Q: The target is DNA-binding protein G5P: MSVKVTVLKNEIDERGGSFKNDAGDNVEYTTRKQKAKLETGGFAYPFDVRLDKGQPGYPEGEYELDIESMLQVNKGVASLSKFTVLRPLHKAAPRAATP

The starting antibody Fv, numbered sequentially along each chain, is: VH: QVQLVQSGAEVKKPGASVKVSCKASGYTFTRAAIHWVRQAPGQGLEWVGWIMPINGVTFYAQKFRGRVTMTRDTSISTAYMELSRLRSDDTAVYYCARIDYSSDTGNFDYWGRGTLVTVSS VL: QAVLTQPPSVSGAPGQRVTISCTGSSSNNVNGKYVHWYQQLPGTAPKLLIYGNNNRPSGVPDRFSGSKSGTSASLAITGLQAEDEADYYCQSQAKSNNAPVFGGGTQLTVL

This is the structural model for those sequences.
């Protein structure tokens, strides 16, 4: 049974700010999210796709939640990464990116 | 040290397809998107698209949609770009480039040396 | 595909200062977006010169600097040297879909 995630907007909601350090450099911090919908068990939920550094924003469209890629194990304890990983739907047809 | 090693030059006829490879080393391949950028002789840089190596998700410039396919093989840290239905104005050097995931500003910090694709009858 | 506007060419004598502009449009507005600069020596791949408007990667001489104001960005090269003769490209992102957008390129000639 798959968990479907629909990315609703190309737009990345980037939150954070900048400040000047004592040397006068701009120092920035960011959180990068895309609005999505998560569907499982016949229900739909608002969902934020949180992007890690180096990940581009997902094109709008339908994906599966890639739970296996999000799994982390530390000292025998399994948890999920806070950064969302999606994968193409389980269809044979190729998926072209949408602008 | 980071390297992107591209496959060799190709000569093709119009209507054929070409597949260019880009083998990454010196970093964790799945950490950063790979972009493809081309440059026709005497002209500027033109973005073709990207692939996210961790999951295979792609995004193509509208000009190339329907003709370009980007793939990767994570077991050999290699990205591929295939361009089909070639025409003479596809003659260009095709570069792969890595997104800089340390600065997260959208720059390309490492580039392959390029692959010349020549399309002529 | 949208292109940022750069002068096609600039020139300068050794030791002089030159600047290269990079101007966006409504669809490729550099205001609120980072601008990066690349140097392309003849017959070679582009090399990152400046990122995030004004940051130099390790190994880039401090005579290269970047700035951004409003809808325009600028690359400055001081103490011009013969090896600086190259093509220079700016790069930013499209507003609508975050796709990379390059400038048309500037050919720098050292006199």
């Amino acid at each position: 049974m798959s968990v479907k995630v629909t990315v609703l907007k190309n737009e990345i909601d980037e939150r954070g700010g900048s400040f000047k350090n004592d040397a006068g450099d701009n120092v920035e911090y960011t959180t990068r999210k895309q609005k999505a919908k998560l569907e499982t068990g016949g229900f739909a939920y608002p969902f934020d796709v949180r992007l890690d550094k180096g990940q581009p924003g997902y094109p709008e469209g339908e994906y599966e939640l890639d739970i296996e890629s999000m799994l982390q194990v530390n000292k025998g304890v399994a948890s999920l990464s806070k950064f969302t990983v999606l994968r193409p739907l389980h269809k044979a047809a190729p998926r072209a990116a949408t602008p | 040290q980071v390297q992107l090693v591209q496959s060799g030059a190709e000569v093709k006829k119009p209507g054929a397809s070409v597949k260019v490879s880009c083998k990454a080393s010196g970093y964790t391949f799945t950490r950063a998107a790979i972009h493809w950028v081309r440059q026709a002789p005497g002209q500027g840089l033109e973005w073709v698209g990207w692939i996210m190596p961790i999951n295979g998700v792609t995004f193509y410039a509208q000009k190339f949609r329907g003709r370009v396919t980007m793939t990767r093989d994570t077991s050999i840290s290699t990205a591929y770009m295939e361009l089909s239905r070639l025409r003479s104005d596809d003659t260009a050097v095709y570069y792969c480039a890595r997104i800089d995931y340390s600065s997260d500003t959208g720059n390309f910090d490492y580039w392959g040396r390029g692959t010349l694709v020549t399309v002529s009858s | 595909q949208a292109v940022l506007t750069q002068p096609p060419s600039v020139s300068g004598a050794p030791g002089q200062r030159v600047t290269i502009s990079c101007t966006g449009s409504s669809s490729n507005n550099v205001n609120g977006k980072y601008v990066h600069w690349y140097q392309q020596l003849p017959g070679t791949a582009p090399k990152l010169l400046i990122y995030g408007n004004n940051n130099r990667p390790s190994g880039v001489p401090d005579r290269f600097s970047g700035s951004k104001s409003g809808t325009s960005a600028s690359l400055a090269i001081t103490g011009l040297q013969a090896e600086d003769e190259a093509d220079y490209y700016c790069q930013s992102q499209a507003k609508s879909n975050n796709a990379p957008v390059f400038g048309g390129g500037t050919q720098l000639t050292v006199l």

A: All structures and outcomes here are computed predictions, with no binding measurements behind them.

Q: Is binding stronger or weaker with heavy I54K/I99N/D104T?

A: Stronger, as predicted, so this becomes the current lead. Heavy N99 hydrogen-bonds to the backbone of target G54, where isoleucine only packed, and heavy K54 settles against target V85. Heavy T104 gives up a salt bridge to target R32, but the pose shifts and heavy R31 gains one to target D52. No single mutation can take the credit.

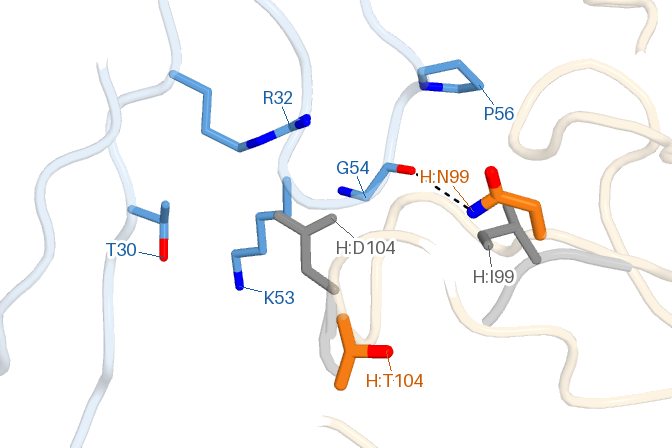
Heavy D104T and I99N near target R32, K53, G54 and P56, with old side chains gray, new ones orange and the target blue. In every panel, a dashed line is a polar contact in that particular model; only those that persist from model to model count as bonds in the text.

Q: Would dropping light N98D from the panel mean missing a better binder?

A: No, predicted binding declines sharply. Light N98 hydrogen-bonds to the backbone of target N10. Aspartate's side chain cannot donate such a bond, which may matter, but the variant has no reliable pose to inspect.

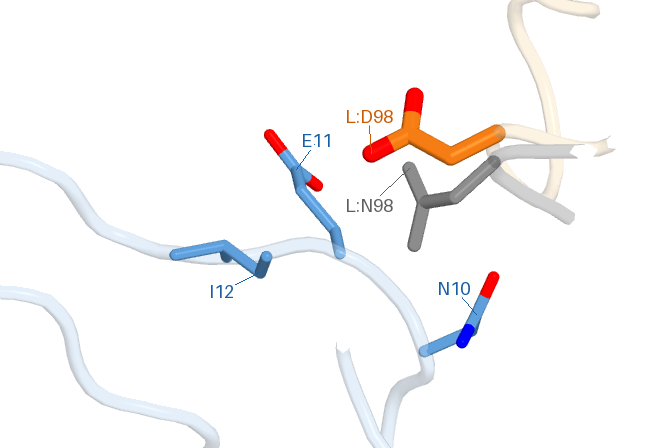
Light N98D beside target N10, E11 and I12.

Q: Verdict on heavy R31N/K54R/T58P?

A: Strongly detrimental in the model. In the current lead, heavy R31 pairs with target D52, heavy K54 rests on target V85, and heavy T58 grazes target P59. The variant cannot be placed confidently, so the cause stays open.

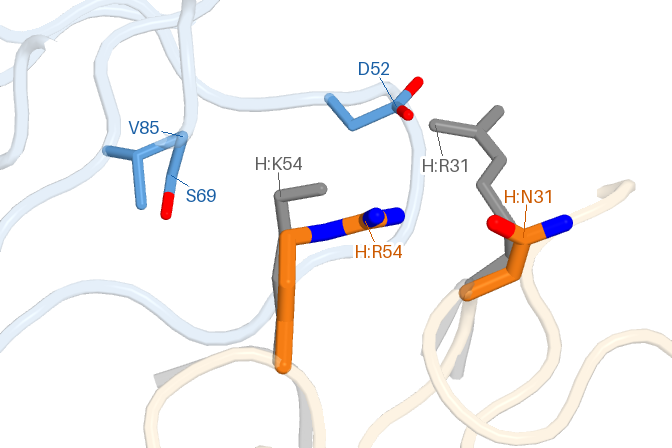
Heavy K54R and R31N laid onto the current lead's pose, near target D52, S69 and V85.

Q: What is the expected outcome of heavy T58W/Y101R with light N97F?

A: Probably unchanged binding, so the current lead stays. Heavy W58 reaches target P94, and light F97 lies against target R32, Q55 and P56. Heavy R101 trades tyrosine's packing and backbone hydrogen bond for a salt bridge to target D52. The shifted pose also sheds contacts with target Y58, P59 and Y63, so gains and losses may cancel.

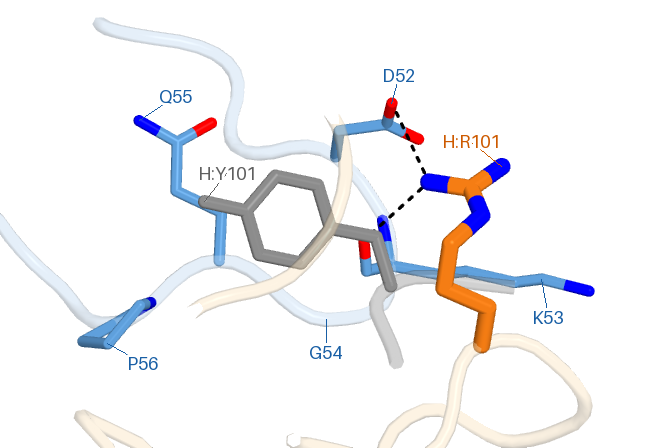
Heavy Y101R along target D52 to P56.

Q: Stronger or weaker with heavy A33V/V57A/D100L?

A: Much weaker by prediction, with no dependable pose. Heavy A33 sits against target P56, heavy V57 against target Y58, Y63 and P88, and heavy D100 just reaches target G54. Crowding the first site or underfilling the second could explain it.

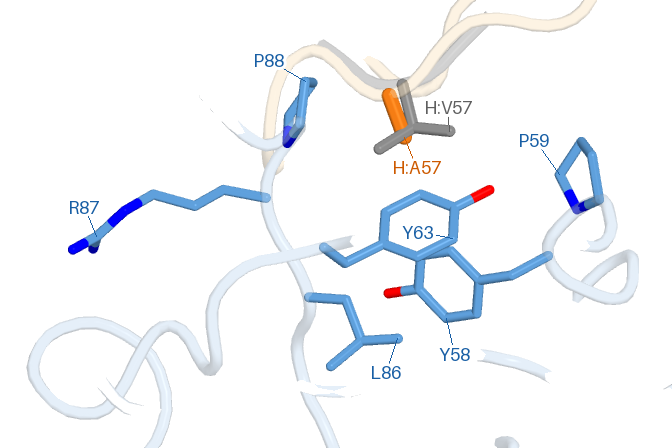
Heavy V57A near target Y58, Y63 and P88.

Q: Would I miss a better binder by skipping heavy N55F/Y101T/G106K?

A: No, modelled binding falls steeply. Heavy F55 packs along target L86 to P88 but loses asparagine's hydrogen bonds to target Y58 and the L86 backbone. Heavy T101 loses tyrosine's hold on target D52, Q55 and P56. Heavy K106 bonds to the target P56 backbone but brings positive charge close to target R32.

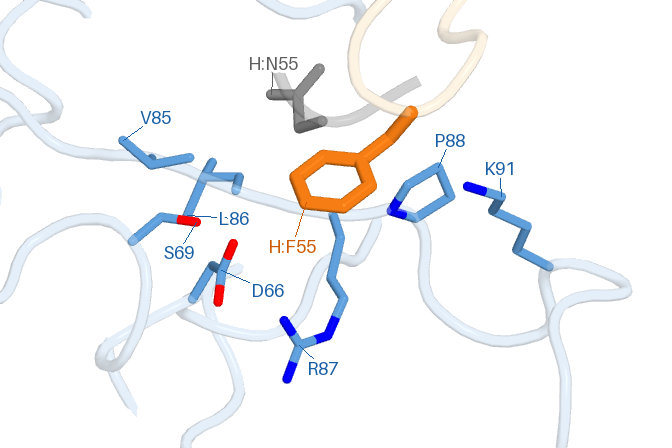
Heavy N55F beside target V85, L86, R87 and P88.

Q: Your verdict on heavy V57T/N99H/Y101L?

A: Predicted to be very detrimental. This step makes heavy V57 polar where it meets target Y58, Y63 and P88, and replaces two residues that hydrogen-bond to target G54. Without a trustworthy pose, the effects cannot be separated.

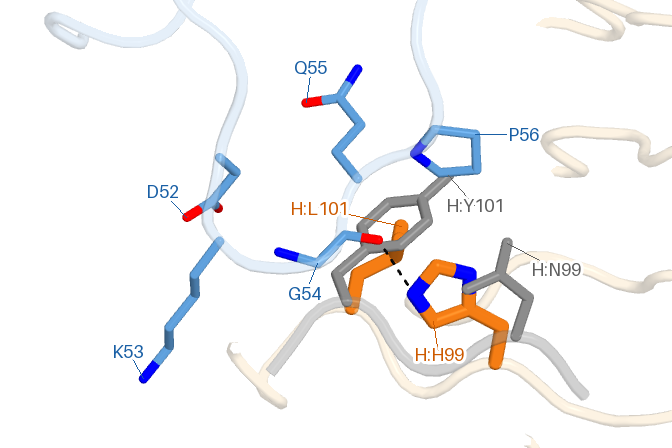
Heavy Y101L and N99H along target D52 to P56.

Q: What should I expect from heavy K54L/T58L/S102Y?

A: Probably greatly diminished binding. Heavy K54 leans on target V85, while heavy T58 and S102 only brush the target. No convincing pose emerges, and these modest contacts do not explain the drop.

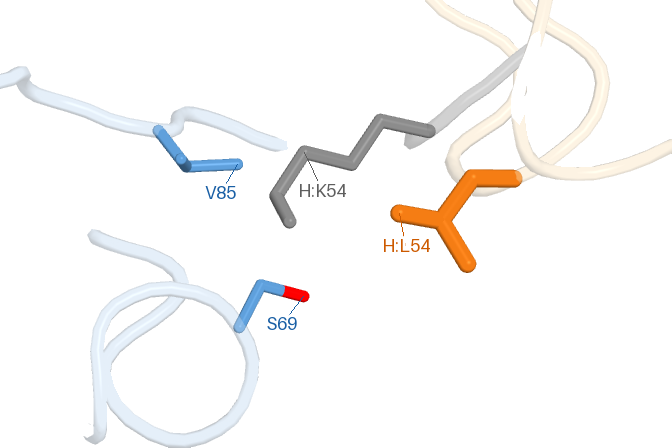
Heavy K54L near target S69 and V85.

Q: Pick the word for heavy S102R: stronger or weaker?

A: Weaker, by a wide predicted margin. Heavy S102 lies at the edge of target K53, so arginine might repel that lysine or simply be too large. The pose is too uncertain to tell.

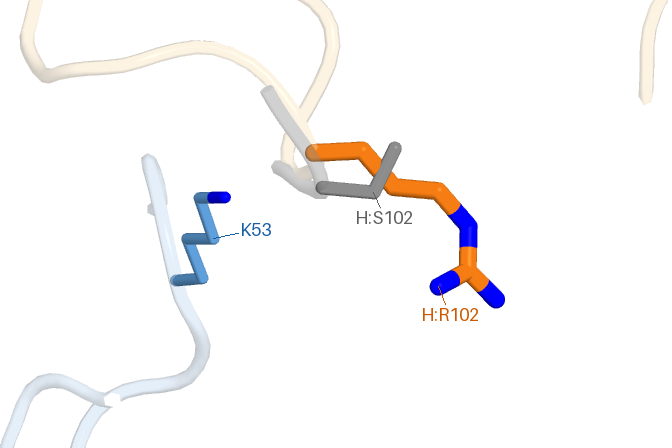
Heavy S102R beside target K53.

Q: If I leave out heavy A33L/S102E with light S96T, do I lose a better binder?

A: No, computed binding declines. The mutated residues keep their contacts, but heavy K54 leaves target V85, heavy Y101 loses its bond to target G54, and light N98 loses its bond to target N10. The larger side chains may be nudging the interface apart.

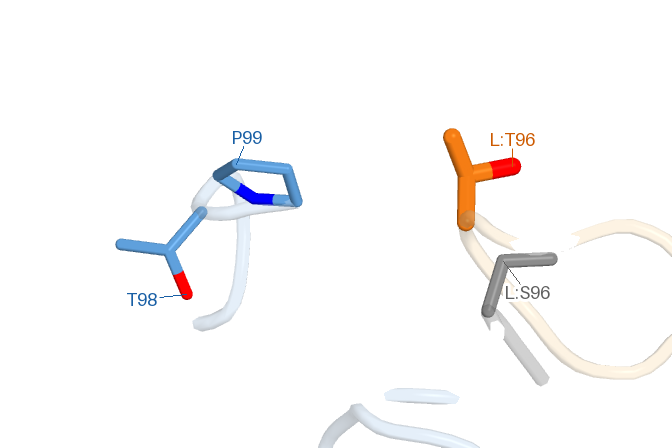
Light S96T with target T98 and P99.

Q: Verdict on light Q93R/S96K/N98D?

A: Beneficial in the prediction, and it becomes the current lead. Light D98 leaves target N10 to pack against target I12, form a salt bridge with target R32 and hydrogen-bond to the target G57 backbone. Light R93 now grazes target P56, while light K96 loses a backbone bond to target N10. Light N98D fares badly alone, so its value apparently depends on its neighbors.

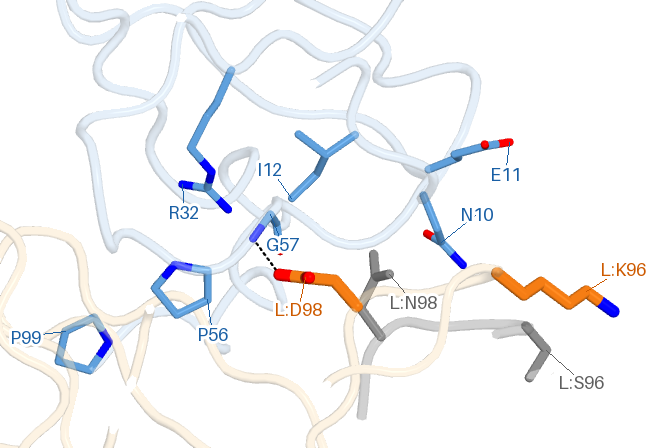
Light N98D and S96K near target N10, E11, I12, R32 and G57.

Q: What is the expected effect of heavy W50M?

A: Probably diminished binding. Heavy W50 spans target P56 and P59, whereas methionine reaches only the first. A broad aromatic face seems better suited to covering two proline rings.

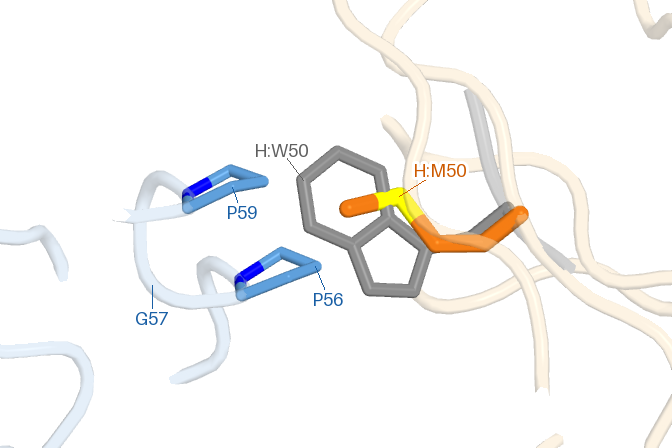
Heavy W50M beside target P56, G57 and P59.

Q: Does heavy G56D make binding stronger or weaker?

A: Stronger in the model, and it joins the current lead. The glycine has no lasting target contact, while aspartate forms a salt bridge with target K91. Neighboring heavy N55 also gains packing against target V85. The new charge pair is the likely reason.

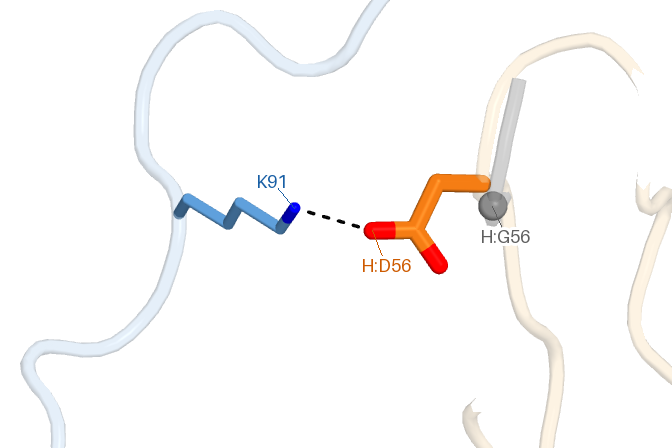
Heavy G56D beside target K91.

Q: Would setting aside heavy N55I cost me a better binder?

A: No, predicted binding drops heavily. Isoleucine lies against target Y58, L86 and R87, but the hydrogen bonds to the first two are gone, and heavy V57 slips off target Y58 and Y63. As with phenylalanine earlier, nonpolar packing seems a poor substitute for those bonds.

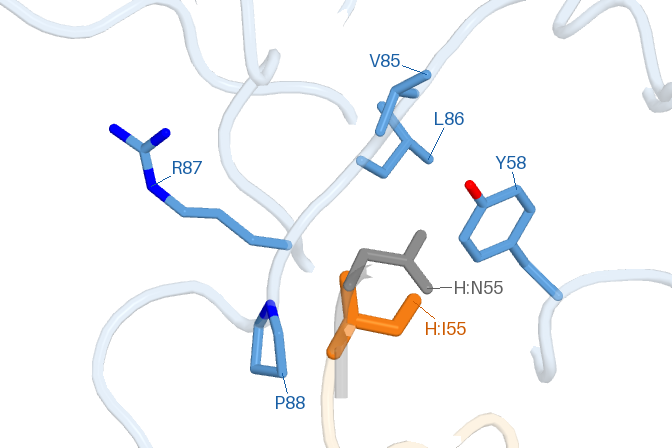
Heavy N55I near target Y58, V85, L86 and R87.

Q: And the verdict on heavy R31N/T104D with light K96S?

A: Beneficial, as computed, making this the current lead. Two mutations restore starting residues: heavy D104 regains its salt bridge to target R32, and light S96 makes a backbone hydrogen bond with target E11. Heavy N31 gives up the salt bridge to target D52. As the pose shifts, heavy A33 replaces heavy N99 in bonding to target G54, and heavy N55 adds a bond to target Q55. The gain belongs to the combination.

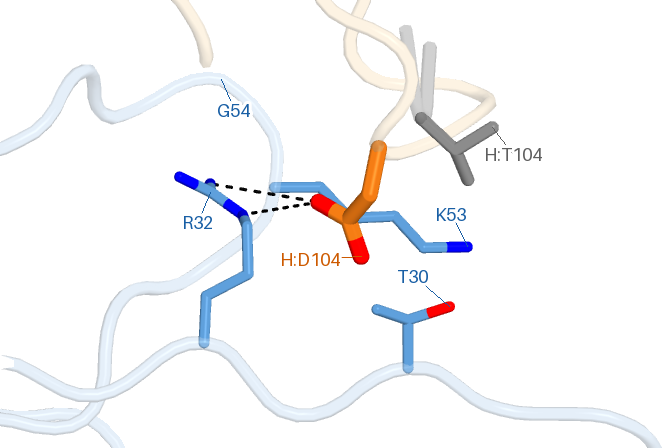
Heavy T104D near target T30, R32, K53 and G54.

Q: What outcome is expected for heavy N99D?

A: Probably weaker binding. Heavy N99 now only skims target G54 and P56, and aspartate skims just the proline, while other residues gain contacts with target G54. The contacts do not explain the loss, though an unpaired charge could be costly here.

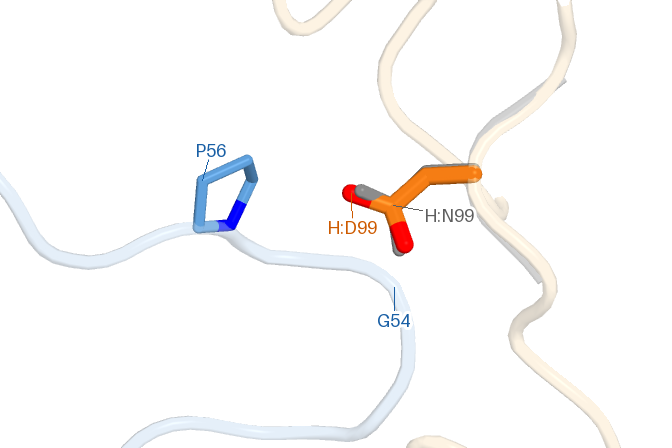
Heavy N99D beside target G54 and P56.

Q: Stronger or weaker for heavy A33V/D100R with light R93N?

A: Far weaker, the model predicts. Heavy V33 still meets target P56 but loses the backbone bond to target G54. Heavy R100 brings positive charge near target K53, and light N93 loses a faint contact with target P56. The pose shifts, and the salt bridge from heavy D104 to target R32 breaks.

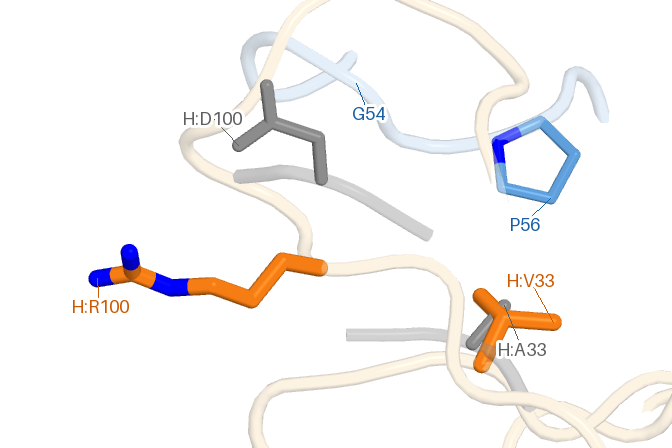
Heavy A33V and D100R near target G54 and P56.

Q: Which design is best overall?

A: The current lead, carrying heavy R31N/I54K/G56D/I99N and light Q93R/N98D. It is predicted to bind far better than the start, with a confidently modelled interface: VH: QVQLVQSGAEVKKPGASVKVSCKASGYTFTNAAIHWVRQAPGQGLEWVGWIMPKNDVTFYAQKFRGRVTMTRDTSISTAYMELSRLRSDDTAVYYCARNDYSSDTGNFDYWGRGTLVTVSS VL: QAVLTQPPSVSGAPGQRVTISCTGSSSNNVNGKYVHWYQQLPGTAPKLLIYGNNNRPSGVPDRFSGSKSGTSASLAITGLQAEDEADYYCQSRAKSNDAPVFGGGTQLTVL

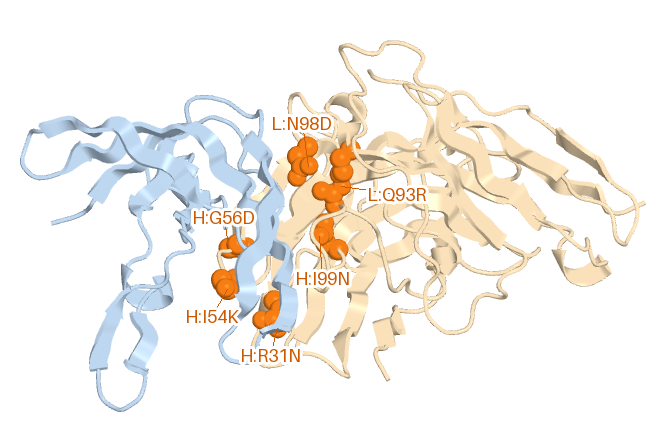
The final complex, with the target pale blue, the binder pale orange and side chains that differ from the start as orange spheres.

Q: What does this target want from a binder?

A: The predictions favor a close fit around target G54 to P59. That means a small heavy A33 whose backbone bonds to target G54, an aromatic heavy W50 across both prolines, and heavy F59 against target P59. Beside them, they favor a hydrogen-bonding amide at heavy N55 for target Q55, Y58 and L86, and a nonpolar heavy V57 against target Y58, Y63 and P88.

Charge appears useful where it has a partner, as with heavy D104 and target R32, or light K33 and target E14. Aspartate at heavy 56 helps as a single mutation, although its salt bridge to target K91 is not among the final design's main contacts. Aspartate at light 98 is favored only alongside other light-chain changes.

The predictions argue against hydrophobic replacements for heavy N55, methionine at heavy 50, aspartate at heavy 99 and arginine at heavy 102. Every step that enlarges heavy A33 also fares worse, though always with other mutations present.